A minibinder against S-adenosylmethionine decarboxylase proenzyme

The surface covered on this target, the S-adenosylmethionine decarboxylase proenzyme from Pseudonocardiaceae, is mostly helical: a hydrophobic patch bordered by acidic side chains and arginines. A 79-residue minibinder lies across it, using mainly its fourth and fifth helices. All structures and binding effects here are computed predictions, not experimental findings.

Target sequence: MSAVPGTVQTVGLFAGQHVLAELEGVDPALLDDEPFLRRTLAEVLDLAGATVCDVISKQFEPQGVTVLALLSESHASVHTYPERGALFVDVFTCGTRAKPERAVELLTEALRPTSAQVQTINRGEAEAPADGHREGAS

Starting binder: GPSPEEQARARRIFEAFKAMAKERGLEEVLEPYSVEEVAENLSALISALIFLLVAVGAKYGENDPDYKRVKEAIRELKQ

Backbone model:
């Protein structure tokens, strides 16, 4: 019996965590290595609990790589600038199994930047801390 | 910093995977890392193991027993 309004079946909560990072001081050779970036992104996402469904990438001229990873409930991407030793990262995941901050942490450890700026944004409905019921009488 | 016990563990892990890398023709992957750096900095050990994981996967595939061993080591170090 569906006694609680709006919560009949929670398939795919409308909630996610989006981690944005700017990494600088990375070896330019790594940032222009498309096969390495494809595999490294997929590996850190898997280690962080995400399921990688597909990976699309492009090697640009004269340099630079973009990698897009399709995850079972979201995405991740890197966009590299070898000429600046820098890259943009974004990892968005829904649910609680995947840990996008963990994925960015692992990627940062792999790339060993000299500086990183990381921002986490909670999107949609936050974890539902709604207490079941109060009793109370006031 | 890490305790002497933690440093000893990091050295053992690094040396085991360095030996494996040599046997698999991947010794150059770990050459940028020194035992001292790895012992003093867990992040350096994790970096080294991720590079090795990527290299083993690319050369031997994800079903390779050594790929699985490297991956498990990373999981254990991070948990």
């Amino acid at each position: 019996m569906s006694a609680v309004p709006g919560t009949v079946q929670t398939v795919g909560l409308f909630a996610g965590q989006h981690v944005l990072a700017e990494l600088e001081g990375v070896d330019p050779a790594l940032l222009d290595d498309e096969p390495f970036l494809r595999r490294t992104l997929a590996e850190v996402l898997d280690l962080a609990g995400a399921t990688v469904c597909d990976v699309i990438s492009k090697q640009f001229e004269p340099q630079g790589v973009t990698v897009l990873a399709l995850l079972s409930e979201s995405h991740a991407s890197v966009h590299t600038y070898p000429e600046r030793g820098a890259l943009f990262v974004d990892v968005f995941t829904c649910g609680t199994r995947a840990k996008p901050e963990r994925a960015v942490e692992l990627l940062t450890e792999a790339l060993r930047p000299t500086s990183a700026q990381v921002q986490t944004i909670n999107r949609g409905e936050a974890e539902a801390p709604a207490d079941g019921h109060r009793e109370g009488a006031s | 910093g890490p305790s002497p016990e933690e440093q000893a563990r990091a050295r053992r892990i690094f040396e085991a995977f360095k030996a494996m890398a040599k046997e698999r023709g991947l010794e150059e992957v770990l050459e940028p890392y020194s035992v001292e750096e790895v012992a003093e900095n867990l992040s350096a050990l994790i970096s080294a193991l991720i590079f090795l994981l990527v290299a083993v996967g690319a050369k031997y595939g994800e079903n390779d027993p050594d790929y699985k061993r490297v991956k498990e080591a990373i999981r254990e170090l991070k948990q």

Each variant is compared with its parent, the best design up to that point, and every change is in the binder.

The I46L variant is predicted to be strongly detrimental. Leucine still rests against target E109, as isoleucine does, but the salt bridge from binder K78 to that glutamate disappears. The different branching may disturb how E109 sits between the two.

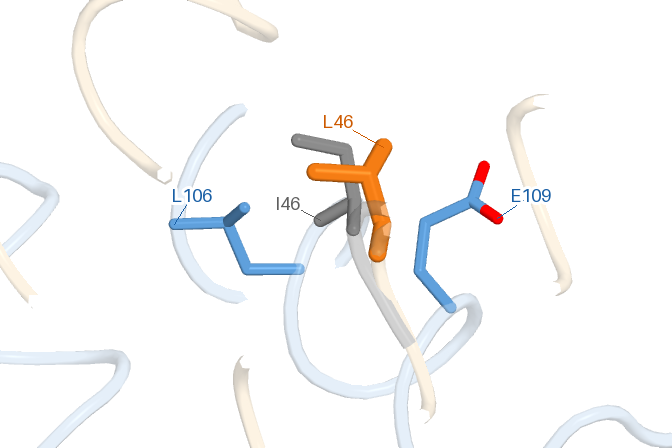
I46L beside target L106 and E109, with the old side chain gray, the new one orange and target residues blue. Each close-up shows one of several predicted models, with close polar atoms joined by dashes; a bond that most other predictions lack is treated as absent in the text.

Y33R hurts modelled binding badly. The loop tyrosine only grazes target R112, and arginine puts a positive charge next to it, so repulsion is a plausible contributor.

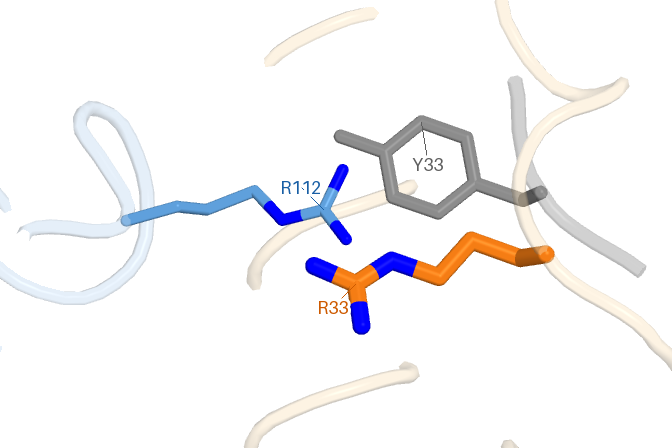
Y33R beside target R112.

The variant combining I50W and A58Y probably binds far worse, and the model cannot place it reliably. In the parent, I50 nestles against target L106 and A110, while A58 just reaches target R39. Either large ring could be too bulky.

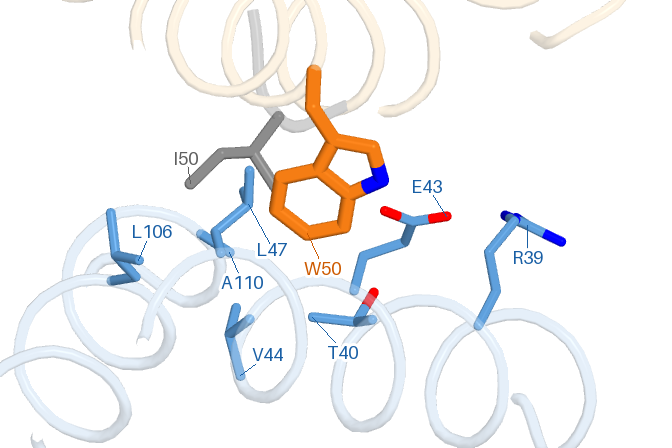
I50W with target R39, T40, E43, V44, L47, L106 and A110.

With K78L in place, predicted engagement is far poorer, again without a dependable pose. The lysine pairs with target E105 and E109 and lays its chain against L106. Leucine offers only the hydrophobic part, which suggests that the charge matters.

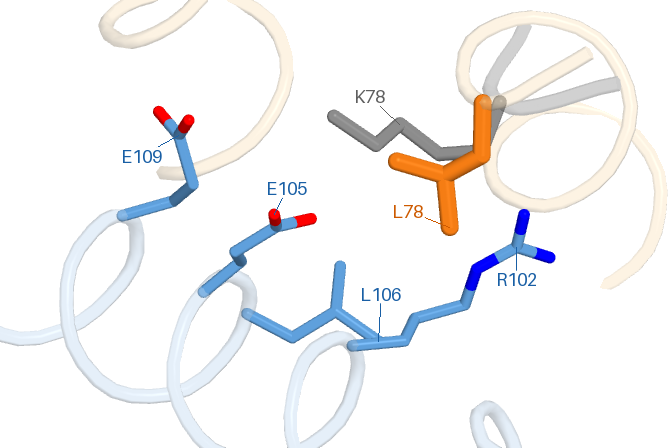
K78L with target R102, E105, L106 and E109.

Y33I together with E37W scores as strongly detrimental, and the modelled placement is uncertain. Tryptophan cannot make the salt bridge from E37 to target R112, and the neighboring tyrosine goes too, so the blame cannot be divided.

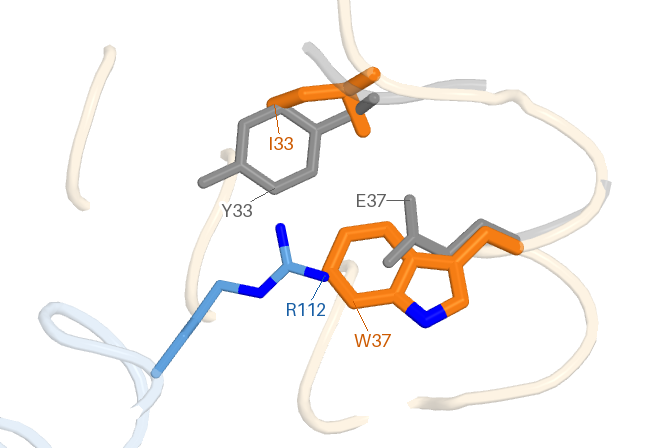
E37W and Y33I near target R112, with the variant laid onto the parent's pose.

I50L hurts predicted binding. Isoleucine reaches both L106 and A110 of the target, whereas leucine keeps only A110. This hydrophobic spot apparently reads shape as well as size.

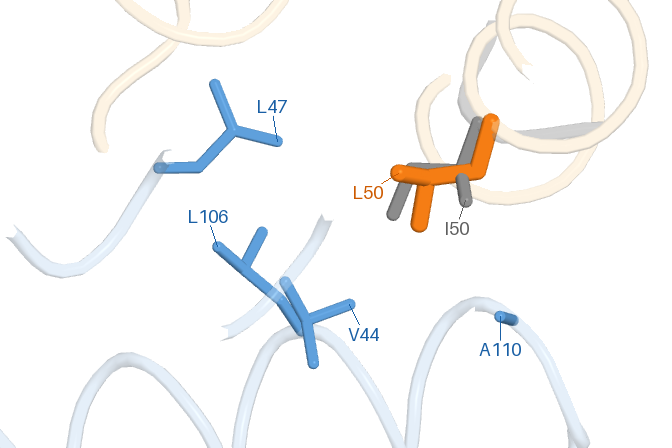
I50L with target V44, L47, L106 and A110.

The A58V variant is expected to bind far worse, although valine presses against target R39 where alanine only brushes it. The contacts do not explain the loss; crowding, or valine's poorer fit in a helix, might.

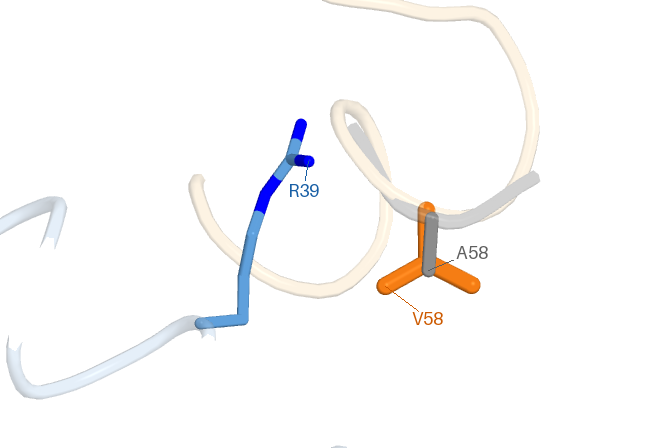
A58V beside target R39.

With Y67R in place, the target is engaged better in the model. Tyrosine leans on target E43 and hydrogen-bonds to it; arginine makes a salt bridge instead, which seems to outweigh its proximity to positive target R39. Binder E62 also no longer sits near the like-charged E43, and binder V54 gains contact with target F36. This variant becomes the parent.

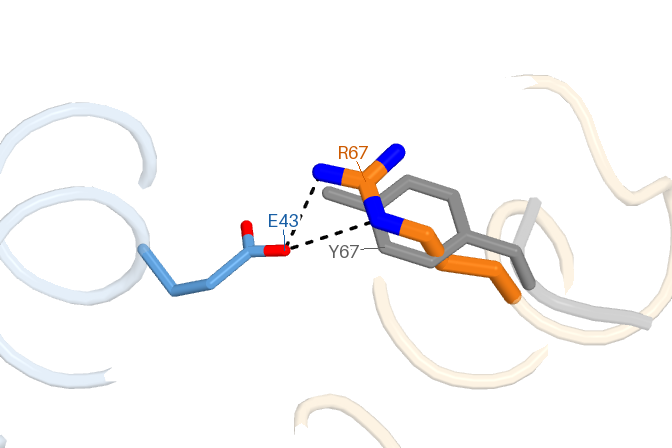
Y67R beside target E43.

For K71I, the computed verdict is detrimental. Isoleucine keeps the lysine's contact with target L47 but gives up its salt bridges to E43 and D46, and binder R75 loses D46 as well. This acidic edge seems to want a positive partner.

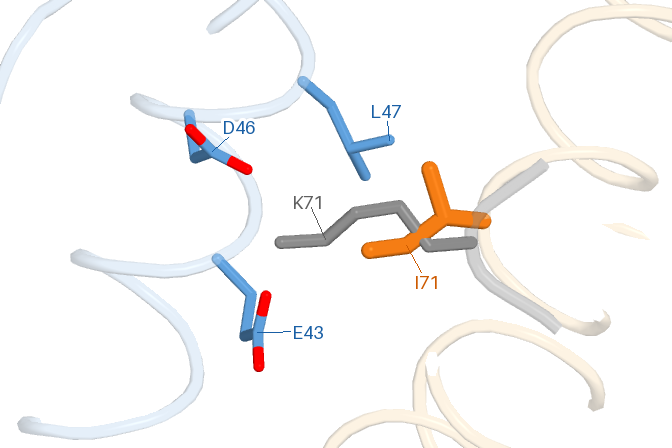
K71I with target E43, D46 and L47.

S47K greatly hurts predicted binding and leaves no trustworthy pose. The serine hydrogen-bonds to the backbone of target E109 and tucks against R112. Lysine is probably too long for that spot, and would bring its charge toward the arginine.

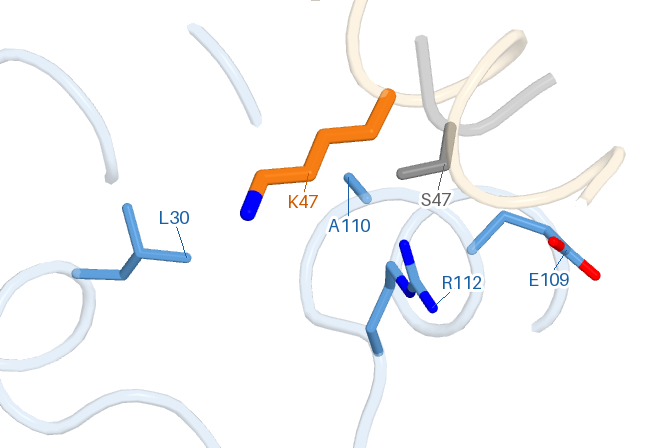
S47K with target L30, E109, A110 and R112.

The variant carrying I46A and I50R probably binds far worse, with its position unresolved. Alanine shortens the side chain lying against target E109, while arginine puts a charge where I50 meets target L106 and A110. Either could be responsible.

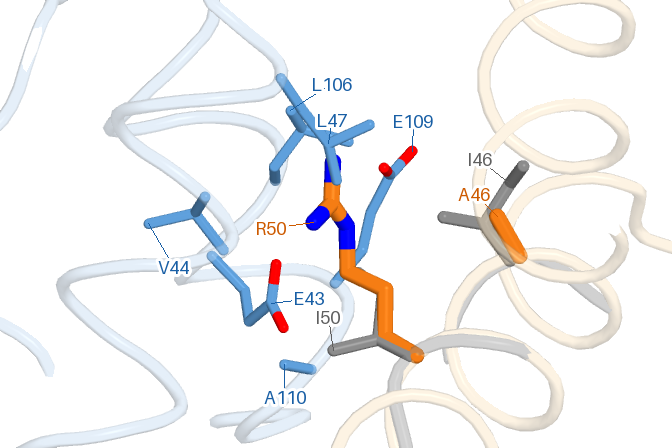
I50R and I46A with target E43, V44, L47, L106, E109 and A110, the variant laid onto the parent's pose.

With E37L in place, modelled engagement falls far below the parent's. The salt bridge to target R112 goes, and leucine finds no lasting contact. Binder K78 also loses a backbone hydrogen bond with target R102. Made alone, this change argues that the acid matters in itself.

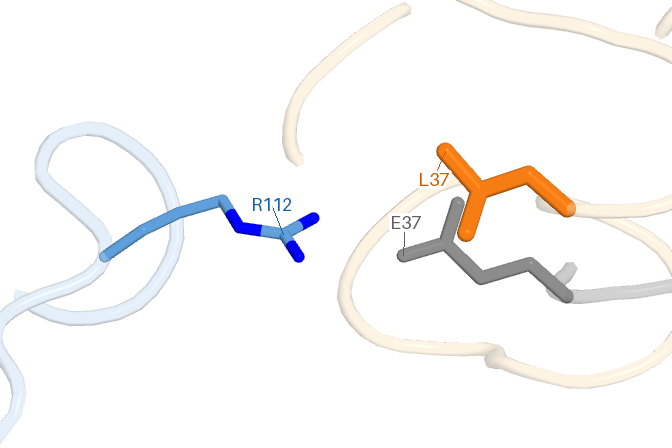
E37L near target R112.

V54A comes out as detrimental in the prediction. Valine spans target F36, R39 and T40; alanine keeps only R39, adding a backbone hydrogen bond to it. Binder S47 and F51 pick up target A110, and I50 picks up target V44, but the salt bridges from K71 to target E43 and from R75 to target D46 break. The binder seems to resettle around the gap.

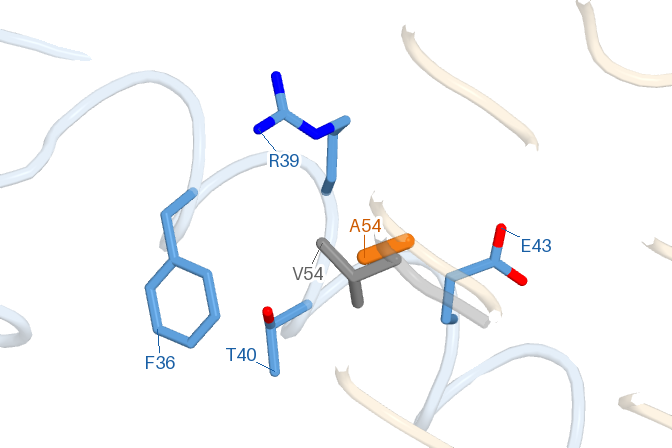
V54A with target F36, R39, T40 and E43.

A44L hurts computed binding severely. The alanine has no persistent target contact, and leucine reaches target R112, but binder E37 loses its salt bridge to that arginine. Binder K71 and K78 also let go of target E43 and R102, respectively. The added bulk may displace a more useful interaction.

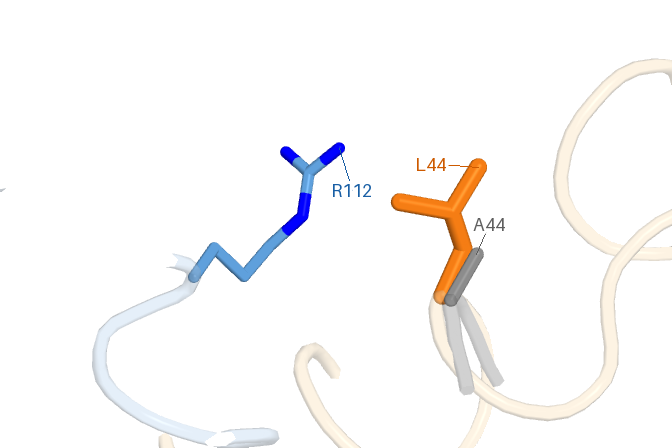
A44L beside target R112.

The variant with E28K and A58S is expected to bind better. Position 28 makes no sustained target contact with either side chain. A58 lies against target R39 in this parent, and serine touches it only lightly. The contacts give no clear reason for the gain, and neither change can be credited alone. Both are carried forward.

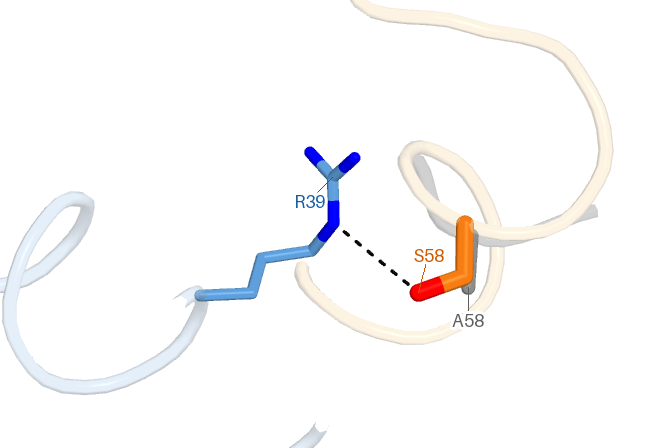
A58S beside target R39.

With F51M in place, predicted engagement is better than the parent's. Phenylalanine contacts target L30 and F36, and methionine keeps only F36. Its flexible chain may fit the patch more comfortably, though the contacts do not show why. The change joins the parent.

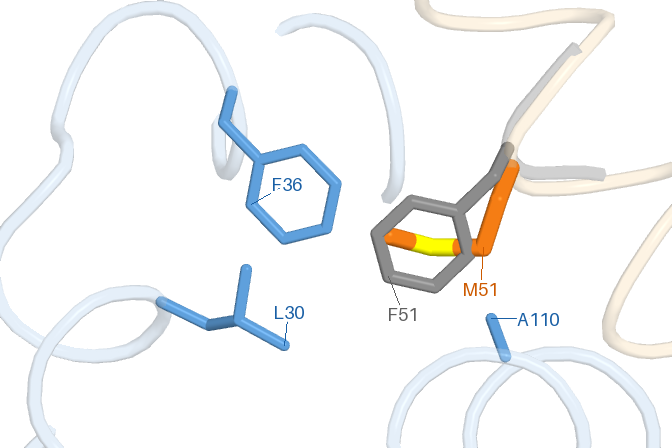
F51M with target L30, F36 and A110.

Y33D is predicted to be strongly detrimental. The tyrosine now lies against target R112, and aspartate forms a salt bridge with it. Binder S43 and S47 gain hydrogen bonds to target E109 and R112, respectively, but the bridges from E37 to target R112 and from K71 to target E43 are lost. The new acid may compete with E37. Since arginine also fares badly here, the aromatic ring itself may be what counts.

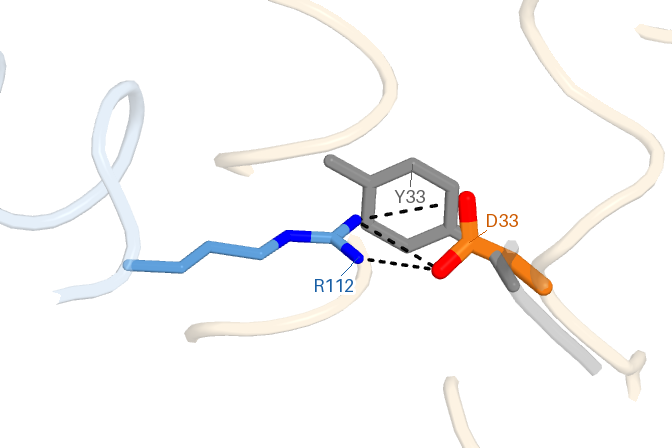
Y33D beside target R112.

The best design overall carries E28K, F51M, A58S and Y67R. It is predicted to bind far better than the starting binder, with a confidently modelled interface.

Final binder: GPSPEEQARARRIFEAFKAMAKERGLEKVLEPYSVEEVAENLSALISALIMLLVAVGSKYGENDPDRKRVKEAIRELKQ

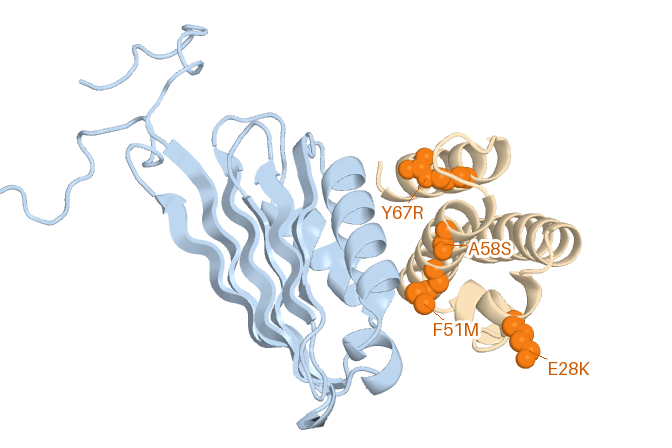
The final complex, with the target pale blue, the binder pale orange and side chains that differ from the start as orange spheres.

For this target, the predictions favor a closely fitted hydrophobic center on the binder's fourth helix: isoleucine at 50 against target L106 and A110, isoleucine at 46 against E109, valine at 54 across F36, R39 and T40, and methionine at 51 against F36. Binder L53 and I74 also contact target E43 and L47, respectively, but are untested.

Along the fifth helix they favor positive side chains facing the target's acids: R67 for E43, K71 for E43 and D46, and K78 for E105 and E109, with the untested R75 also pairing with D46. Around target R112 they favor glutamate at 37, tyrosine at 33, and small residues at 44 and 47. Position 58, beside target R39, also seems best kept small.

They disfavor hydrophobic replacements for the salt-bridging residues, added bulk or positive charge near target R112, shrinking binder V54, and even swapping isoleucine for leucine in the center. A new contact is no guarantee of better predicted binding, especially when an existing salt bridge is lost along the way.